Target, a response regulatory domain-containing protein: MVIDDERTVLQALNLLLEMWGYRVVTAESEGEAVDRLSIAGETPHAILADYRLREGRTGVQAIDRIRAESGAEVPGVIITGDTSTEGLRDARARGLTVLQKPVLPPHLQAVLTKVLREQPAGTA

Starting binder, an antibody Fv: VH: QITLKESGPTLVKPTQTLTLTCTFSGFSPNAEWYLDSWIRQPPGKALEWLALIEAYGFTRNNPSLKSRLTVTKDTSKNQVVLTMTNMDPVDTATYYCARLDLLTMSDYWGQGTLVTVSS VL: DIQMTQSPSSLSTSVGDRVTITCRASQGIDGNLAWYQQKPGKAPKLLIYEASSLASGVASRFSGSGSGTDFTFTISSLQPEDVATYFCQQLKRIPLTFGQGTKLEIK

A model of the two together, with the target as the first chain:
């Protein structure tokens, strides 16, 4: 699952992740993410989210909601340009991996490979 | 000036292996957010996507042609190479290379090269 | 694989007329659709990306709309230089399939 409020970023990430062999569901908001996952009827193996979303929402909040609704500790990666310690602390308190902007494709691939390798059995 | 140029044979006999090279000019040597494609178009017919390769050499081939296609990248020469085995007259087409810049969603195409497969 | 179906397959109309071409995906592709123009003997040129976004340097008479499975490409006022074949391409799932094309001619 990829969550970002910019459509161009979602298209770029969808293409690159498809290229690497991931099955991708994209969303522009927390609410759209929950709706699309409900329609798919599956728990995602990982969530990649931009920290800042529209209307003051955060990717951390989106991951929290997806975890609560799925009943699973879905692994998450937060992408941020924010250097504030509060945003980093918020993400780390939830066991989320933080990836600072600018993001390079090899770093993103490495992070996703690690996150999916650590996933508990039976969430597939 | 940003350009792409396909090079290789224009006539191939059935069963031979086709090798096409795409040379990129005018792009930043350190660009990382792009996808390069091979696409073909039989005369008077639709475009068919053949393969993708990303900046670090990871590839995806069209499943219908997967065992026949190999795509490699030579970053030192700014080249992407398509190899297609066991050519058949139905593979007669204009072959294009293209680059999609993922940061701007701009695309760039070569002029294409017609490859004819006949005895 | 996601099949892309274009309609019509050909169209003949007059300079200044509004032109509409449709593209339908066999599965939902959100807004991951591009429109291309191809003039005879030339490579395709990107006109529209993300279903509705105008590519750099493309004239404002070109536009696109739609999401999900049904998409529309429009030329608001046809010009003589717009004689070409137009295709859609989906960018949601590999393989990145194209529509069969629409040949546009002037009466």
């Amino acid at each position: 699952m990829v969550i970002d409020d910019e459509r161009t970023v979602l298209q770029a990430l969808n293409l690159l992740l498809e290229m690497w062999g991931y099955r991708v569901v994209t969303a522009e908001s927390e609410g759209e993410a929950v709706d699309r996952l409900s329609i798919a009827g599956e728990t995602p193996h990982a969530i990649l989210a931009d920290y800042r979303l529209r209307e003051g929402r955060t990717g951390v909040q989106a991951i929290d909601r997806i975890r609560a609704e799925s009943g699973a500790e879905v692994p998450g990666v937060i992408i941020t340009g924010d250097t504030s310690t509060e945003g980093l602390r918020d993400a780390r308190a939830r066991g989320l991996t933080v990836l600072q902007k600018p993001v390079l494709p090899p770093h993103l691939q490495a992070v996703l490979t690690k996150v999916l390798r650590e996933q508990p059995a039976g969430t597939a | 000036q940003i350009t792409l140029k396909e090079s290789g044979p224009t006539l191939v006999k059935p069963t031979q292996t086709l090798t096409l090279t795409c040379t990129f000019s005018g792009f930043s040597p350190n660009a990382e957010w792009y996808l390069d494609s091979w696409i073909r178009q039989p005369p008077g017919k639709a475009l068919e996507w053949l393969a993708l390769i990303e900046a670090y050499g990871f590839t995806r081939n069209n499943p219908s042609l997967k065992s026949r296609l190999t795509v490699t990248k030579d970053t030192s020469k700014n080249q992407v190479v398509l190899t297609m085995t066991n050519m058949d007259p139905v593979d007669t087409a204009t072959y294009y290379c293209a680059r999609l810049d993922l940061l701007t969603m701009s695309d760039y195409w070569g002029q294409g090269t017609l490859v004819t497969v006949s005895s | 694989d996601i099949q892309m179906t274009q309609s019509p397959s050909s169209l003949s109309t007059s300079v200044g007329d509004r032109v509409t071409i449709t593209c339908r995906a066999s599965q939902g592709i959100d807004g991951n659709l591009a429109w291309y123009q191809q003039k005879p003997g030339k490579a395709p040129k990107l006109l529209i990306y993300e279903a509705s976004s105008l590519a750099s340097g493309v004239a404002s008479r070109f536009s696109g709309s739609g999401s999900g499975t049904d998409f529309t490409f429009t030329i608001s006022s046809l010009q003589p230089e717009d004689v070409a074949t137009y295709f859609c391409q989906q960018l949601k799932r590999i393989p990145l399939t194209f529509g069969q094309g629409t040949k546009l001619e002037i009466k």

The site centers on the target's helical stretch from Arg7 to Trp20 and a neighboring patch from Val103 to Gln109. Binder residues carry HC (heavy chain) or LC (light chain) and are numbered sequentially along each chain; unprefixed residues are the target's. All structures and binding effects here are computed, and none has been tested experimentally. Each step is compared with the baseline, the best design so far.

LC Gly31, in CDR-L1, only grazes Arg7. What is the expected effect of LC G31Y?

It is expected to enhance binding, and the variant becomes the baseline. The tyrosine lies against Arg7 and hydrogen-bonds to its backbone, which probably helps in this setting by adding contact that glycine cannot offer.

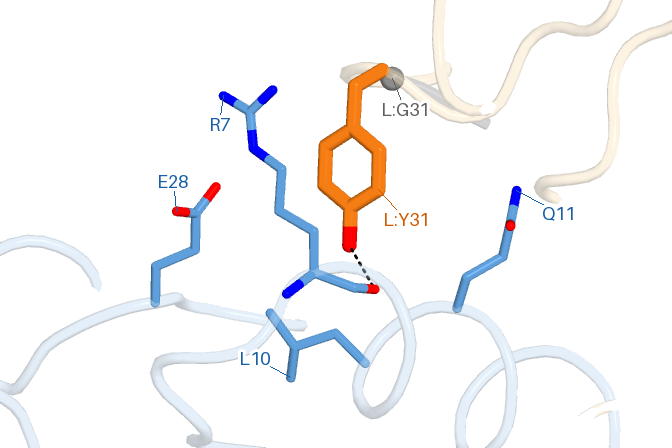
LC G31Y beside Arg7, Gln11 and Glu28, with the old residue gray, the new orange and the target's residues blue. Dashes in these pictures mark polar contacts in a single prediction; the description keeps to bonds found in a majority of the models.

HC Met105 in CDR-H3 rests on Gln11 and Ala12, LC Asn32 hydrogen-bonds to Gln11, and LC Ser52 in CDR-L2 has no steady partner. What happens with HC M105L, LC N32D and LC S52D?

Predicted binding increases, and all three carry forward. HC Leu105 meets Thr8 and Gln11, LC Asp32 touches Gln11 without the hydrogen bond, and LC Asp52 forms a salt bridge with Arg7. LC Tyr31 loses its bond to the Arg7 backbone. The new charge pair may help, but no substitution is isolated.

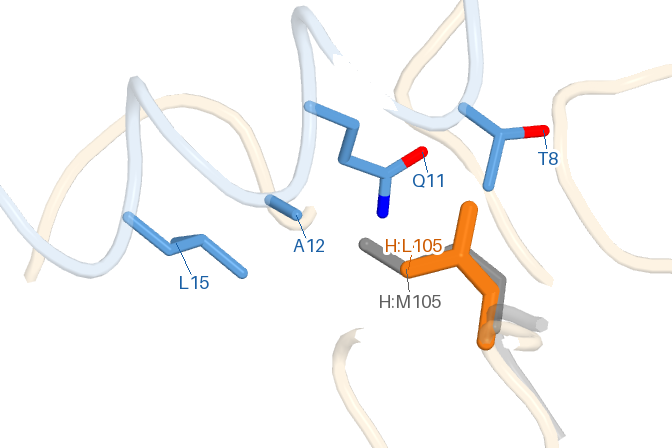
HC M105L beside Thr8, Gln11 and Ala12.

LC Tyr31 leans on Arg7, while LC Arg93 in CDR-L3 pairs with Glu18 and hydrogen-bonds to Asn14 and the Val24 backbone. Is weaker binding expected from LC Y31I with LC R93A?

Yes, far weaker binding is predicted, so the baseline stands. Isoleucine hardly reaches Arg7, and alanine makes no lasting contact. Losing the arginine's polar network is a likely cause, though both substitutions may contribute.

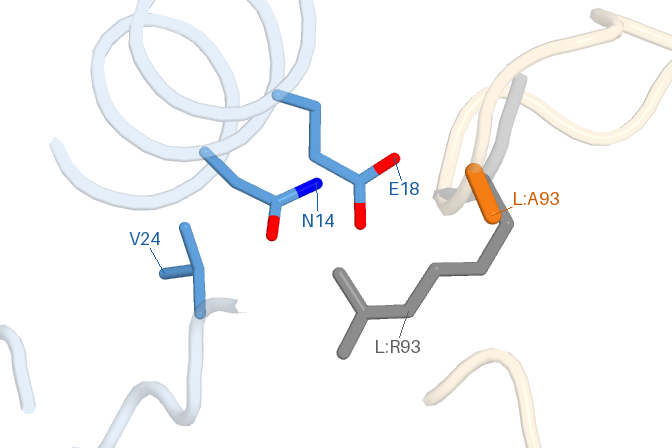
LC R93A beside Asn14, Glu18 and Val24.

HC Phe58, in CDR-H2, sits against Trp20 and Gln109. Is HC F58L a gain or a loss?

Seemingly neither: the prediction is a wash, and phenylalanine stays. Leucine keeps the Trp20 contact but loses Gln109, suggesting that a smaller hydrophobic side chain suffices.

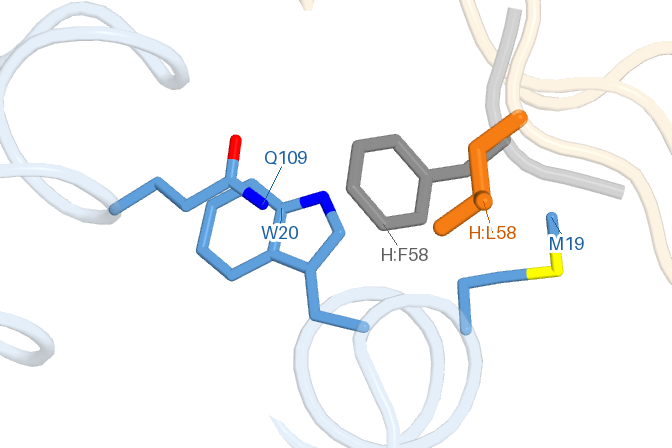
HC F58L beside Met19, Trp20 and Gln109.

HC Glu32 in CDR-H1 touches Pro105, and HC Glu54 in CDR-H2 touches Met19. What effect should we expect from HC E32Q with HC E54D?

Essentially none is expected, and neither is kept. Glutamine still rests on Pro105, so that contact probably needs no charge. The shorter aspartate trades contact with Met19 for a hydrogen bond to Trp20.

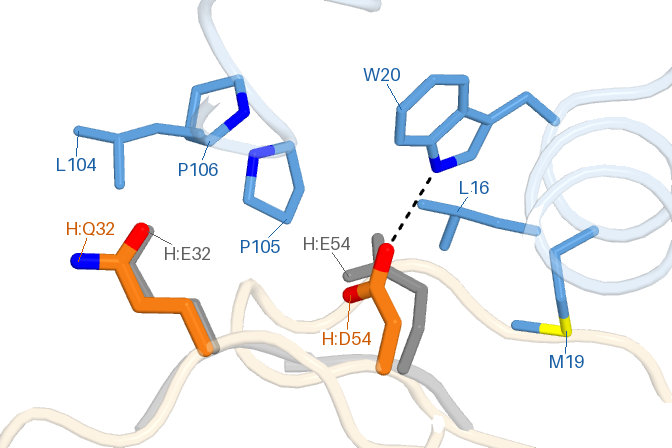
HC E32Q and HC E54D beside Met19, Trp20 and Pro105.

HC Leu35 contacts Leu15 and Met19, HC Leu102 contacts Ala12, and HC Leu105 contacts Thr8 and Gln11. What happens on introducing HC L35V, HC L102F and HC L105N?

Modeled binding decreases, and the baseline holds. Valine reaches only Leu15, phenylalanine touches both Ala12 and Leu15, and asparagine just brushes Thr8. Poorer packing at HC positions 35 and 105 may outweigh anything the ring adds, but the effects cannot be separated.

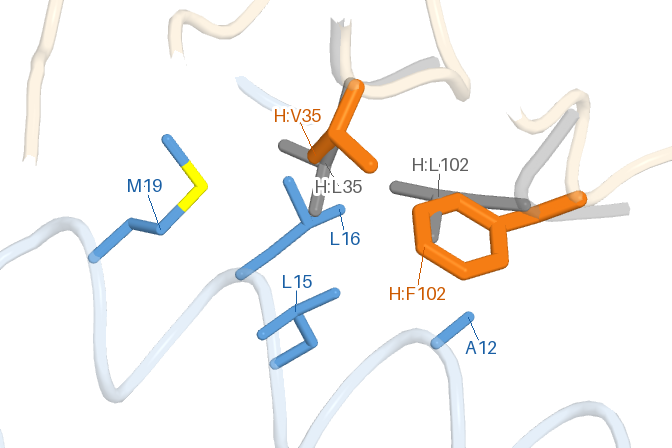
HC L102F and HC L35V beside Ala12, Leu15 and Met19.

HC Tyr56 lies on Pro106, LC Tyr31 on Arg7 and LC Asp32 on Gln11. Are HC Y56G, LC Y31G and LC D32N together expected to weaken binding?

No, comparable binding is predicted, and the baseline is unchanged. Both glycines lose touch with the target, while asparagine stays on Gln11. New contacts from HC Glu32 to Pro106 and LC Leu96 to Leu15 may compensate, but they do not fully explain why the previously helpful LC Tyr31 is dispensable here.

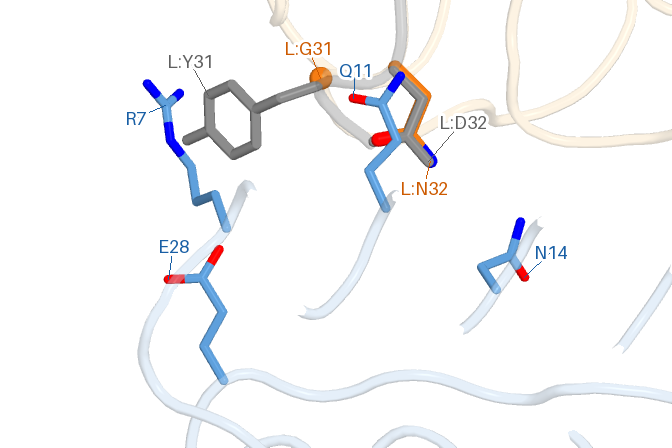
LC D32N and LC Y31G beside Arg7, Gln11 and Asn14.

HC Trp33, in CDR-H1, nestles against Leu13, Leu16 and Pro105 and hydrogen-bonds to the Val103 backbone. HC Tyr56 touches Pro106, and LC Arg93 engages Asn14, Glu18 and Val24. Are HC W33Q, HC Y56M and LC R93N jointly a gain or a loss?

They are a large predicted loss and are set aside. The variant cannot be placed reliably on the target, so its contacts are unknown. Removing a large hydrophobic ring and a polar network at once plausibly costs two anchors.

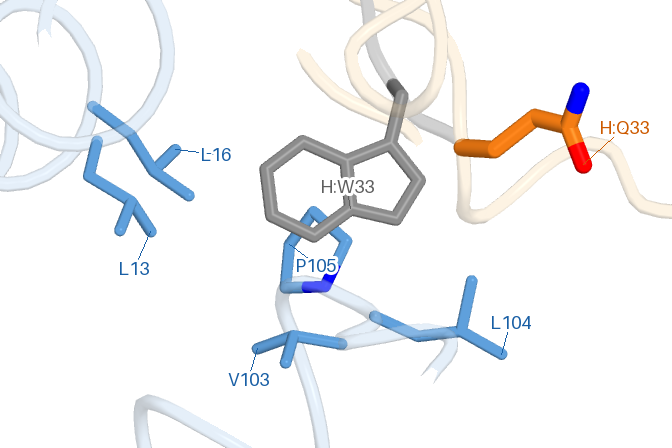
HC W33Q with Leu13, Leu16, Val103 and Pro105.

HC Leu105 meets Thr8 and Gln11, LC Tyr31 meets Arg7, and LC Asp32 meets Gln11. What is the expected effect of HC L105Y, LC Y31D and LC D32N?

This step is expected to diminish binding and is not kept. HC Tyr105 and LC Asn32 both hydrogen-bond to Gln11. LC Asp31 forms a salt bridge with Arg7 but also sits near Glu28, where repulsion may offset the new bonds.

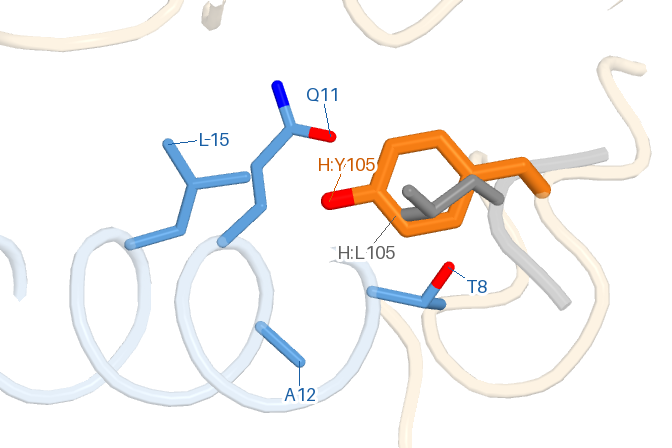
HC L105Y beside Thr8, Gln11 and Ala12.

HC Trp33 spans Leu13, Leu16 and Pro105 and bonds to the Val103 backbone. What happens with HC W33Y alone?

Predicted binding stays put, and tryptophan remains. Tyrosine loses Leu13 but preserves the other contacts, so an aromatic ring with a hydrogen-bond donor appears to be enough.

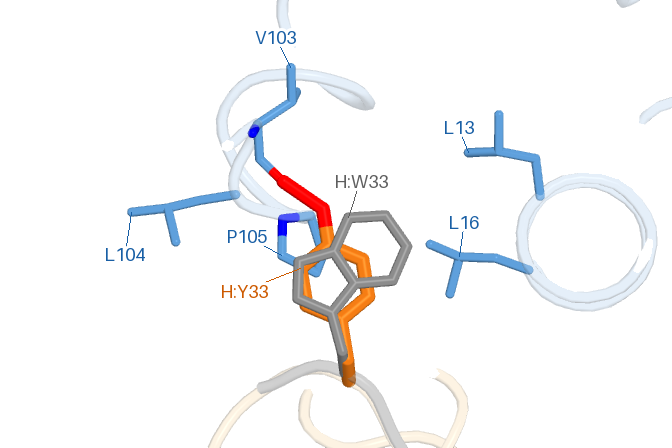
HC W33Y beside Leu13, Leu16, Val103 and Pro105.

LC Asp32 rests against Gln11. Is the LC D32L variant expected to bind less well than the baseline?

Yes, weaker binding is predicted, and aspartate stays. Leucine touches both Gln11 and Asn14, but hydrogen bonds from HC Arg60 to the Glu18 backbone and LC Lys92 to Thr26 disappear as other contacts form. A nonpolar side chain probably suits the two amide neighbors poorly.

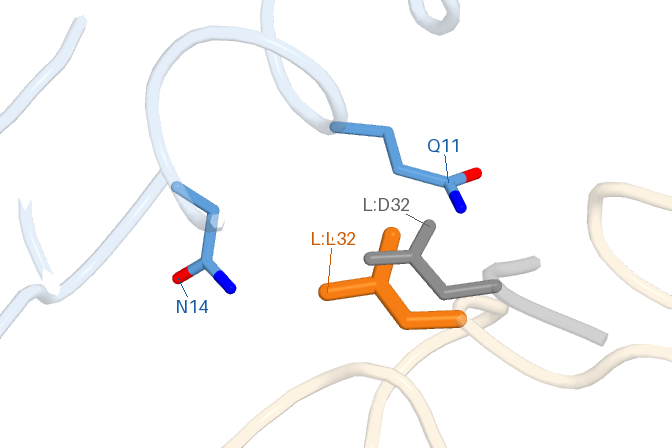
LC D32L beside Gln11 and Asn14.

In CDR-H2, HC Leu52 touches Met19 and HC Tyr56 touches Pro106. Is HC L52M with HC Y56L a gain or a loss?

It is a predicted gain, and both join the baseline. Methionine stays on Met19, while leucine reaches Trp20, Pro106 and Gln109. HC Glu54 gains contact with Leu16 and Trp20, although LC Arg93 loses its salt bridge. The pair may fit this largely hydrophobic surface better, but neither earns the credit alone.

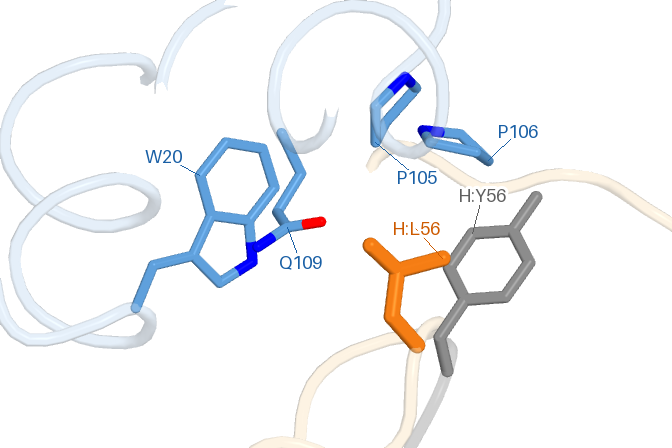
HC Y56L beside Trp20, Pro106 and Gln109.

HC Leu102 now contacts Ala12 and Leu16, and LC Tyr31 both touches and hydrogen-bonds to Arg7. What should we expect from HC L102V with LC Y31D?

The pair is expected to diminish binding sharply and is dropped. Valine no longer reaches Leu16, and aspartate forms a salt bridge with Arg7. That charge pair apparently cannot make up for shortening the leucine, removing the ring, or both.

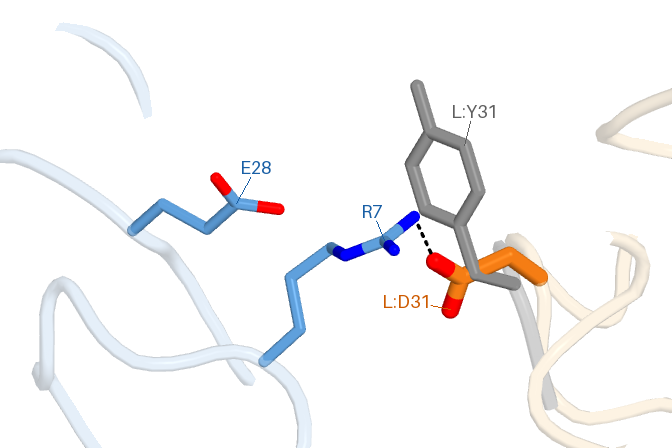
LC Y31D beside Arg7 and Glu28.

HC Glu32 lies on Pro105 and Pro106, and HC Leu56 on Trp20, Pro106 and Gln109. What happens with HC E32Y and HC L56G?

Computed binding stays about level, and neither is adopted. Tyrosine adds Leu104 to the two prolines, glycine gives up the leucine's contacts, and LC Arg93 regains its salt bridge with Glu18. The gains and losses may cancel.

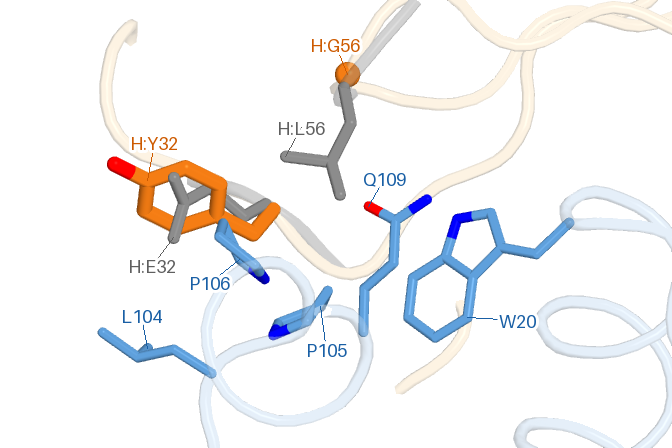
HC E32Y and HC L56G beside Trp20, Leu104, Pro105 and Pro106.

The best design carries HC L52M, HC Y56L, HC M105L, LC G31Y, LC N32D and LC S52D, and is predicted to bind far better than the start: VH: QITLKESGPTLVKPTQTLTLTCTFSGFSPNAEWYLDSWIRQPPGKALEWLAMIEALGFTRNNPSLKSRLTVTKDTSKNQVVLTMTNMDPVDTATYYCARLDLLTLSDYWGQGTLVTVSS VL: DIQMTQSPSSLSTSVGDRVTITCRASQGIDYDLAWYQQKPGKAPKLLIYEADSLASGVASRFSGSGSGTDFTFTISSLQPEDVATYFCQQLKRIPLTFGQGTKLEIK

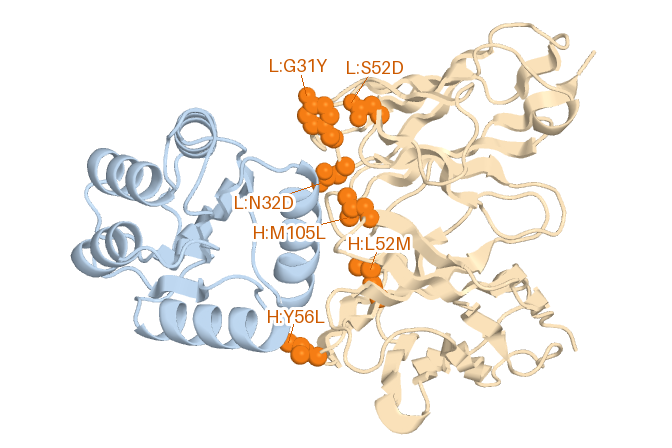
The final complex, with the target pale blue, the binder pale orange and side chains that differ from the start as orange spheres.

The predictions favor hydrophobic coverage from the heavy chain: tryptophan or tyrosine at HC 33, and leucines at HC 35, 102 and 105 along the helix. Near Met19 and Trp20, they favor HC Met52 paired with HC Leu56, although HC 32, 56 and 58 tolerate some change. From the light chain they favor polar partners: LC Arg93 by Asn14, Glu18 and Val24, a small polar residue at LC 32, and LC Tyr31 and LC Asp52 around Arg7.

They disfavor leucine at LC 32. On evidence from combined substitutions only, they also disfavor aspartate at LC 31, short side chains at LC 93, losing the ring at HC 33, and replacing the three leucines along the helix.